Design notes on a minibinder for the transcription elongation factor GreA

Target, transcription elongation factor GreA from Candidatus Uhrbacteria (possibly one domain of it): MRVPIRRSEILNSTTKTSDDFLSSAALQRYKSELENLVKIKRPEAVKEVQRTAEMGDFSENAAYQMAKGRLRGINSRITSLEEKIKRAVIIKPGVAGKVSIGSIVTVEVGGRQKIFEILGSQESDPLRGKVSYLSPLGVLLIGAVEGDVVKVKTKGGEVEYKILAIE
Starting binder, a 63-residue minibinder: MSEREKEMEELLKRMKRMVESMTEEQMARYNETGNDFAAYIDDFDDEDAELILRFRRMMEAQQ

Backbone model:
């Protein structure tokens, strides 16, 4: 049972989530950063450790110690990214392909294809394919999967949107 | 399924029922650029307004 509250009290609430959900774009960014660290940044840092080790006494060489610190930081970031990528895959295998905020959705409507981007802002522009998740169409699209048909009321009756792809 | 995921599914189900119950005349404003349910929250009674704002909070917390 819900107790009514004033609209101003609702609008002031902002909560960060501890949820490990990652968008497809965020996951791709992590994978790209991991590849750059492993293939480019770590080999460069190893070469710098070797170069600075040749400049003087190992244990008292400030450049050598700084180079080792950077290499340790890179290795730590690699481990962190590997954990984040692994968790995202394990936690979310059954929710891939559902429409959510930030999804790009390809639909068939009236025999034609249209592409919508689901936005979390009041900057909806349906003619340009920008749909707020708080609009009639946006609400009905949230949670849909490929193959679903979403029906929306119009003056001419219901219009059917068939979900072809979710990116 | 976590309690948060269950709450989200219930809120989404309620939101879809609200939209499905709206008439074409009620929906006409929301087909225009820059208009969504939060921008015109005063169109809704207290129960529906609470639903809209709770749903908004849960959806945007996922960002």

GreA helps stalled bacterial RNA polymerase resume transcription. Every pose and every change in binding described here was computed by a model, not measured in a laboratory.

The site on the target combined a greasy helical patch, Pro136, Val139 and Leu140, with neighboring loop residues Tyr133, Leu134, Ser135 and Ile142, and with a more polar edge around Ser132, Lys153, Thr154 and Lys155. In the starting design, the binder's first helix laid Leu12, Met15, Lys16 and Val19 against the greasy patch. Met27 and Tyr30, on the second helix, reached target Pro136. In the loop that followed, Asp36 hydrogen-bonded to target Ser132, and next to it Phe37, at the start of the third helix, covered target Leu134, Ser135, Pro136 and Val139. The fourth helix brought Phe55, Arg56, Met59 and Glu60 to target Tyr133 and its surroundings. Each design below is compared with the parent sequence, meaning the best one found up to that point.

The first design carried D36F, in the loop just before the third helix. It was predicted to weaken binding greatly, and the parent sequence was kept. Asp36 had packed on target Gln122 and Leu134 and hydrogen-bonded to target Ser132. With phenylalanine there, the model gave no pose reliable enough to read contacts from. A likely reason is that phenylalanine cannot replace the hydrogen bond of a charged aspartate in this polar spot.

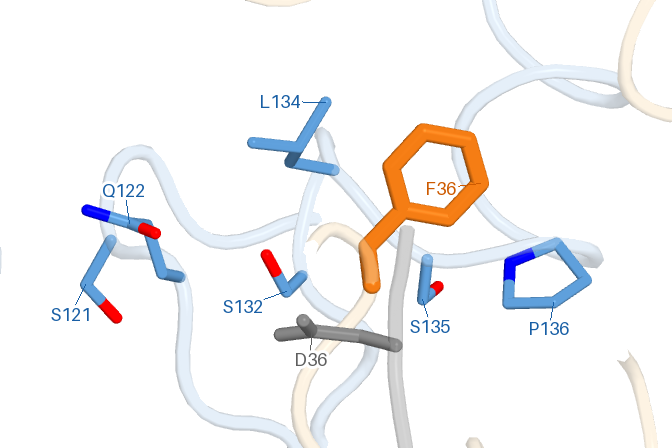
Close-up of D36F, with the old side chain gray, the new one orange and the target's residues blue, including Ser121, Gln122, Ser132, Leu134, Ser135 and Pro136. In every panel, a dashed line is a polar contact in that particular model; the discussion ignores those that don't recur across predictions.

The next design carried A39D, on the third helix. It ranked higher than the parent sequence, so Asp39 was carried forward. Neither alanine nor aspartate at this position held a steady contact with the target. Elsewhere, the side chain of binder Asn31 gained a hydrogen bond to the backbone of target Lys153, while binder Asp36 lost its packing on target Gln122. These contacts do not explain how residue 39 itself would help.

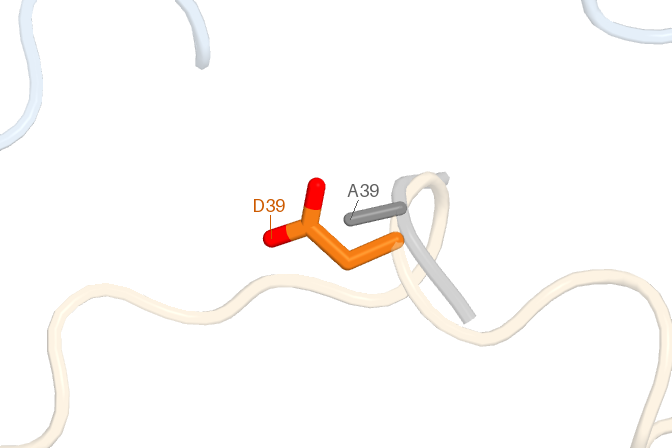
Close-up of A39D, with the old binder laid onto the new pose; no target residue is close enough to be drawn.

N31Y was then made in the loop after the second helix. This mutation was predicted to strengthen binding, and Tyr31 joined Asp39 in the parent sequence. Asn31 had hydrogen-bonded through its side chain to the backbone of target Lys153; Tyr31 packed on target Thr154 instead. Two contacts also appeared elsewhere: binder Asp36 hydrogen-bonded to target Ser121, and binder Asp42 formed a salt bridge with target Arg6. Any of these changes might have contributed, and this design alone could not separate them.

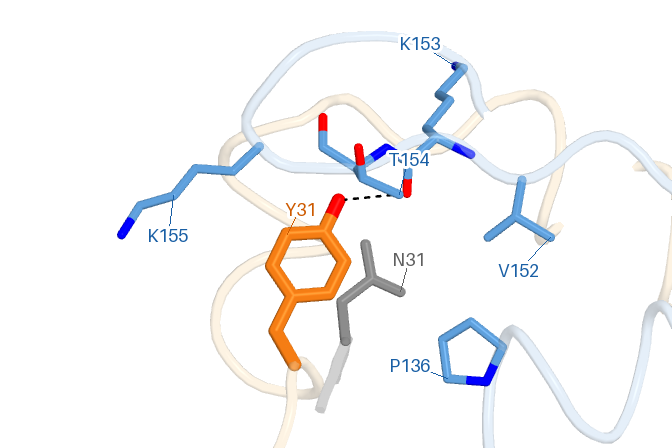
Close-up of N31Y, with target residues Pro136, Val152, Lys153, Thr154 and Lys155.

The following design carried Q63T, at the very end of the binder. The calculation saw no real difference, and Gln63 stayed. In the parent sequence, Gln63 packed on target Phe21 and Val89. The shorter threonine kept the contact with Phe21 but gave up Val89, a loss that apparently mattered little.

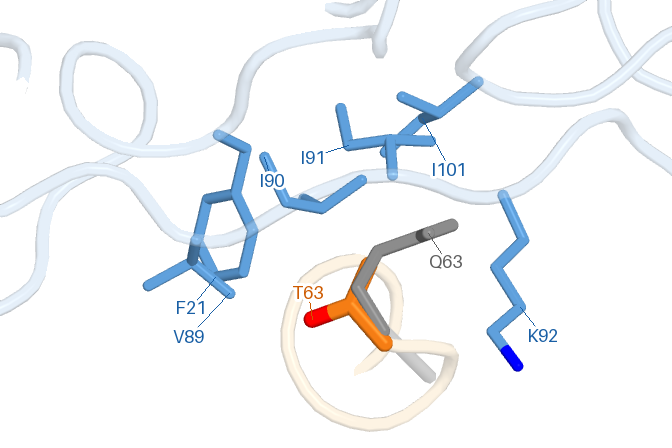
Close-up of Q63T, with target residues Phe21, Val89, Ile90, Ile91, Lys92 and Ile101.

E60T came next, near the end of the fourth helix. It ranked level with the parent sequence and was not adopted. Glu60 had packed on target Phe21, and the smaller Thr60 made only marginal contact with it. Binder Glu32 meanwhile picked up packing on target Leu127. The charge and length of glutamate seemed to be worth little here.

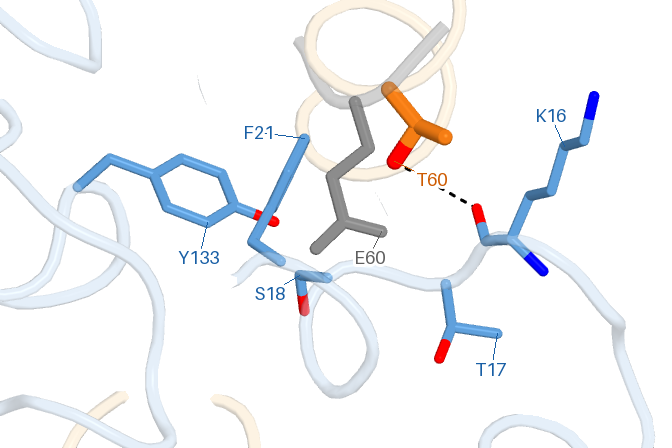
Close-up of E60T, with target residues Lys16, Thr17, Ser18, Phe21 and Tyr133.

I41G, on the third helix, was the mutation in the next design. Its predicted binding was about that of the parent sequence, which kept Ile41. Neither residue touched the target steadily, but the pose shifted. Binder Glu32 gained a salt bridge with target Lys155 and Phe37 gained packing on target Val139, while the salt bridge between binder Asp42 and target Arg6 disappeared. Those gains and that loss may have offset one another.

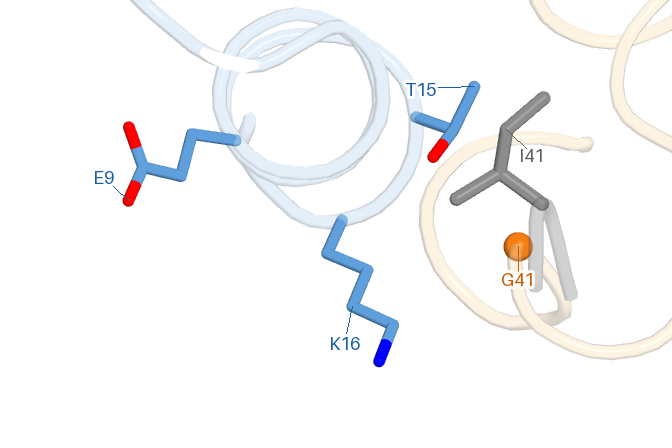
Close-up of I41G, with target residues Glu9, Thr15 and Lys16.

Position 31 was revisited with Y31W. The calculation favored neither version, so tyrosine remained. Both aromatic side chains packed on target Thr154, which fits the similar ranking. The salt bridge from binder Asp42 to target Arg6 was again lost, with no clear cost.

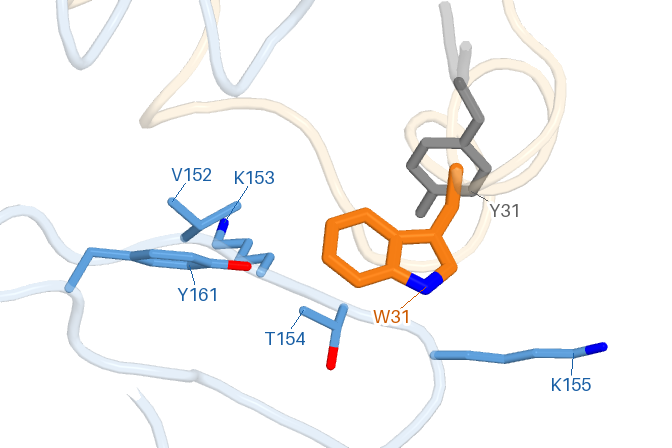
Close-up of Y31W, with target residues Val152, Lys153, Thr154, Lys155 and Tyr161.

The next mutation was D42S, on the third helix. It was strongly disfavored by the calculation, and Asp42 stayed in the parent sequence. Serine has no charge with which to keep the salt bridge to target Arg6, and it found no steady contact of its own. Yet I41G and Y31W had lost that same salt bridge without harm, so its absence cannot be the whole explanation. Here the pose also shifted, and binder Asp36 lost both its hydrogen bond to target Ser121 and its packing on target Ser135. Disturbance around Asp36 may have been part of the problem.

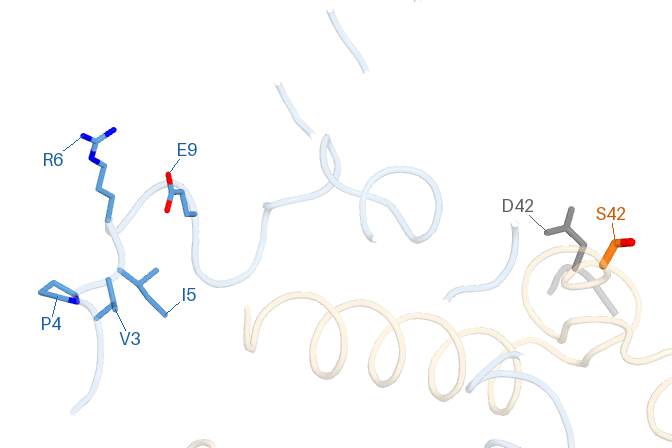
Close-up of D42S, with target residues Val3, Pro4, Ile5, Arg6 and Glu9.

Y31T put a small side chain in the same loop position. The design ranked about even with the parent sequence, and Tyr31 was retained. The packing of Tyr31 on target Thr154 vanished, and Thr31 made no steady contact. In exchange, binder Asp36 packed on target Ser121 and binder Gln63 on target Ile101. An aromatic ring at position 31 was therefore not clearly required.

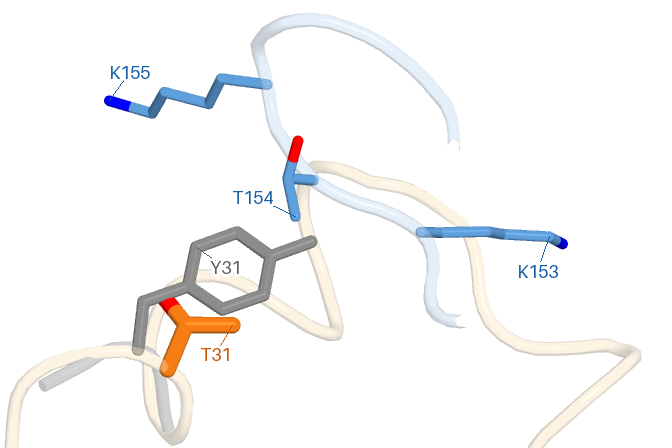
Close-up of Y31T, with target residues Lys153, Thr154 and Lys155.

E20I, toward the end of the first helix, followed. No meaningful change in binding was predicted, and Glu20 was kept. The binder's backbone at this position hydrogen-bonded to target Lys153 both before and after. Since the side chain was not making that contact, swapping a charged residue for a greasy one could plausibly pass unnoticed.

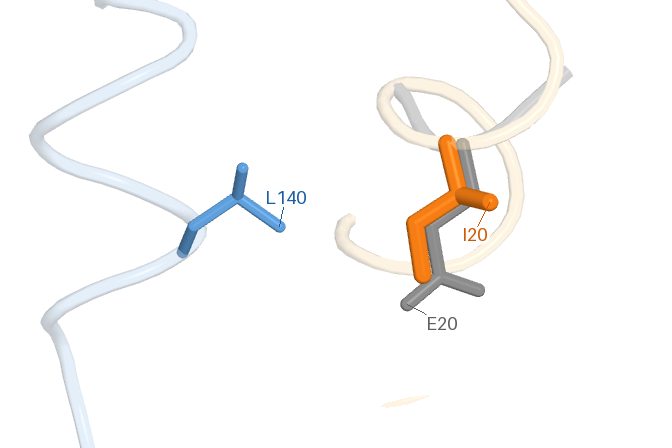
Close-up of E20I, with target residue Leu140.

The design after that carried E60F, on the fourth helix. It was expected neither to help nor to hurt, and the parent sequence stood. Glu60 packed on target Phe21; Phe60 packed on both Asp20 and Phe21 of the target. Binder Gln63 also gained a backbone hydrogen bond to target Lys92 and packing on target Ile101. Even so, the additional contacts brought no visible predicted benefit.

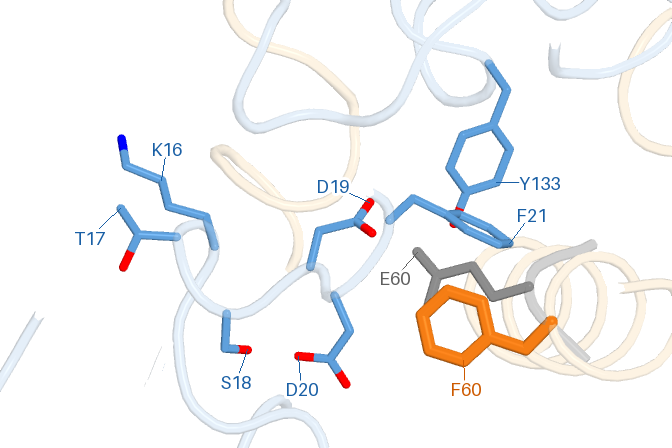
Close-up of E60F, with target residues Lys16, Thr17, Ser18, Asp19, Asp20, Phe21 and Tyr133.

L53H was also on the fourth helix. It left the ranking essentially unchanged, and Leu53 remained. Neither leucine nor histidine held a steady contact with the target. The pose shifted and the salt bridge between binder Asp42 and target Arg6 was lost, once more without an evident penalty.

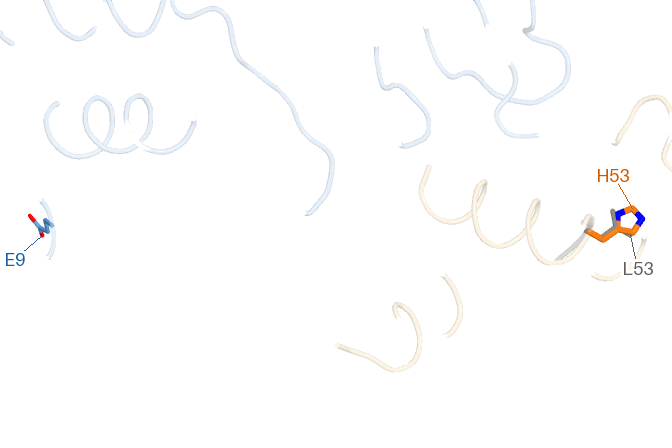
Close-up of L53H, with target residue Glu9.

R56D, farther along the same helix, reversed a charge. It was predicted to boost binding, and Asp56 entered the parent sequence beside Asp39 and Tyr31. Arg56 had packed on target Leu134. Asp56 kept that packing and added a hydrogen bond to target Tyr133, a plausible source of the gain. The pose moved as well: binder Gln63 gained packing on target Ile101, while Asp36 lost its hydrogen bond to target Ser121 and Asp42 its salt bridge with target Arg6. The benefit therefore cannot be assigned to the new hydrogen bond with certainty.

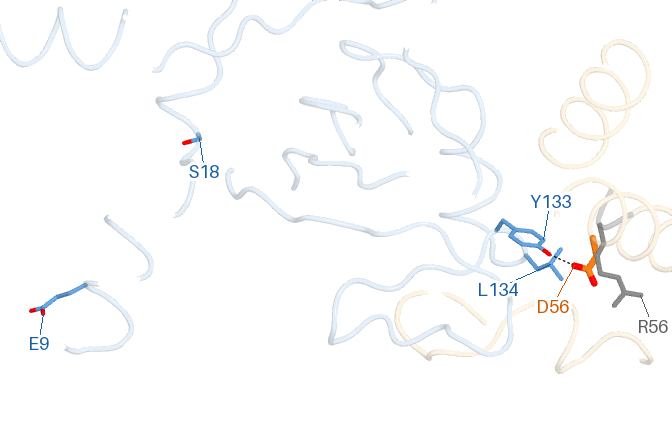
Close-up of R56D, with target residues Glu9, Ser18, Tyr133 and Leu134.

E20Q was tested in this updated parent sequence. Its ranking was practically identical, and Glu20 stayed. As with isoleucine, the backbone hydrogen bond to target Lys153 survived. Removing the side chain's charge made no apparent difference.

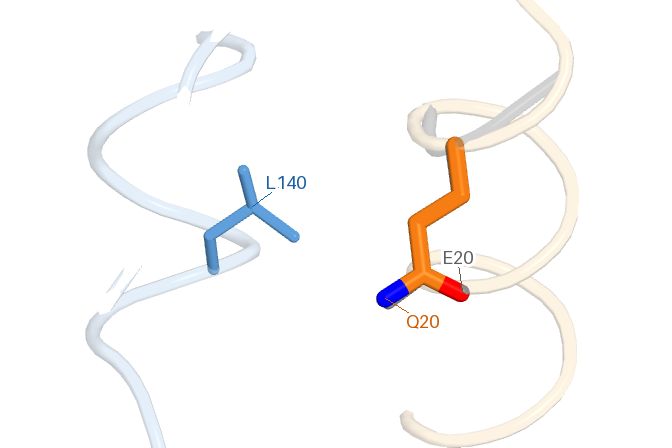
Close-up of E20Q, with the old binder laid onto the new pose and target residue Leu140.

The next design carried E60R. Predicted binding stayed about the same, and the mutation was not carried forward. Glu60 now made only slight contact with target Tyr133, whereas the side chain of Arg60 hydrogen-bonded to the backbone of target Leu11 in a shifted pose. One new hydrogen bond at this tolerant position was not enough to move the ranking.

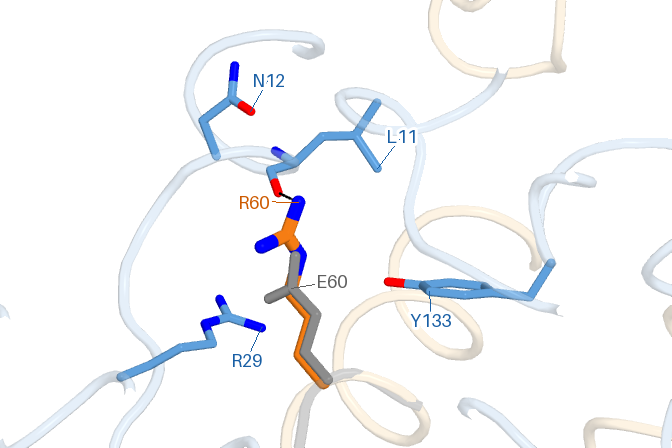
Close-up of E60R, with the old binder laid onto the new pose and target residues Leu11, Asn12, Arg29 and Tyr133.

M27Y placed an aromatic residue on the second helix. It was predicted to weaken binding, and Met27 was kept. Methionine had packed on target Pro136. Tyrosine kept that contact and added Val152 and Lys153 of the target, but binder Tyr31 lost its own packing on Val152. The bulkier ring may have crowded its neighbor, so that more contact at one position did not mean a better interface.

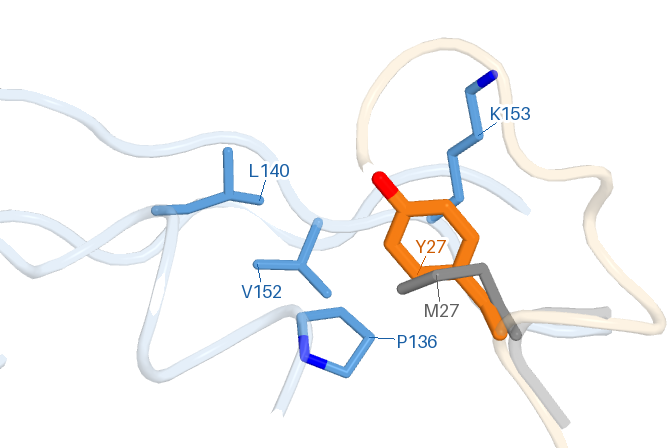
Close-up of M27Y, with the old binder laid onto the new pose and target residues Pro136, Leu140, Val152 and Lys153.

F37T changed the first turn of the third helix. It ranked far lower than the parent sequence, which retained Phe37. The backbone hydrogen bond between residue 37 and target Leu134 persisted, and the threonine side chain added another to the backbone of Leu134. However, packing on target Leu134 and Ser135 was lost, leaving only Pro136. The pose shifted too: binder Tyr31 lost its hydrogen bond to and packing on target Tyr161, and Asp36 its packing on target Ser132. The small, more polar threonine probably could not replace the broad greasy surface of phenylalanine.

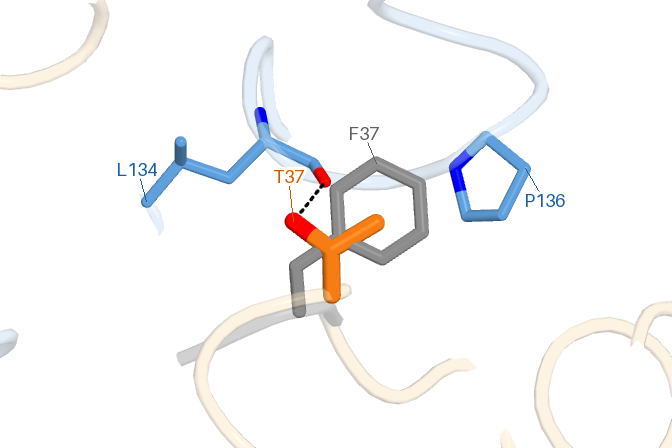
Close-up of F37T, with the old binder laid onto the new pose and target residues Leu134 and Pro136.

The best design overall was the parent sequence left standing at this point, with A39D/N31Y/R56D relative to the start. It was predicted to bind far more strongly than the starting design, and its modelled interface was a confident one.

Final binder: MSEREKEMEELLKRMKRMVESMTEEQMARYYETGNDFADYIDDFDDEDAELILRFDRMMEAQQ

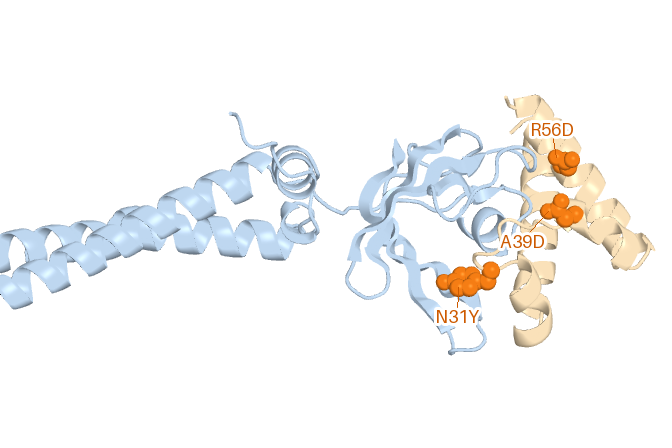
The whole final complex, with the target pale blue, the binder pale orange and the side chains that differ from the start shown as orange spheres.

Taken together, the predictions favored a binder that covers the target's greasy patch and meets its polar rim with well-placed polar groups. Leu12, Met15, Lys16 and Val19 on the first helix lay along target Pro136, Val139, Leu140 and Ile142 in the final model, and Phe55 and Met59 covered target Tyr133 and its surroundings. None of these six was mutated, so their importance is inferred from contacts alone.

Among the tested positions, 37 called most clearly for a large greasy side chain, since threonine was strongly disfavored despite keeping the backbone hydrogen bond. Position 36 favored aspartate, which faced target Ser132, over phenylalanine. Position 27 suited methionine better than the bulkier tyrosine. At 56, aspartate was preferred to arginine, perhaps through target Tyr133. Position 42 favored aspartate over serine, but its salt bridge with target Arg6 came and went without consistent effect, so the reason remains open.

Position 31 was more permissive: tyrosine ranked above asparagine, yet tryptophan and threonine matched it. Aspartate at 39 helped without touching the target. Positions 20, 41, 53, 60 and 63 tolerated every change tried, and make reasonable places to adjust other properties. What the predictions advise against is putting a bulky aromatic at 36 or 27, shrinking Phe37, or judging a mutation by its number of new contacts alone.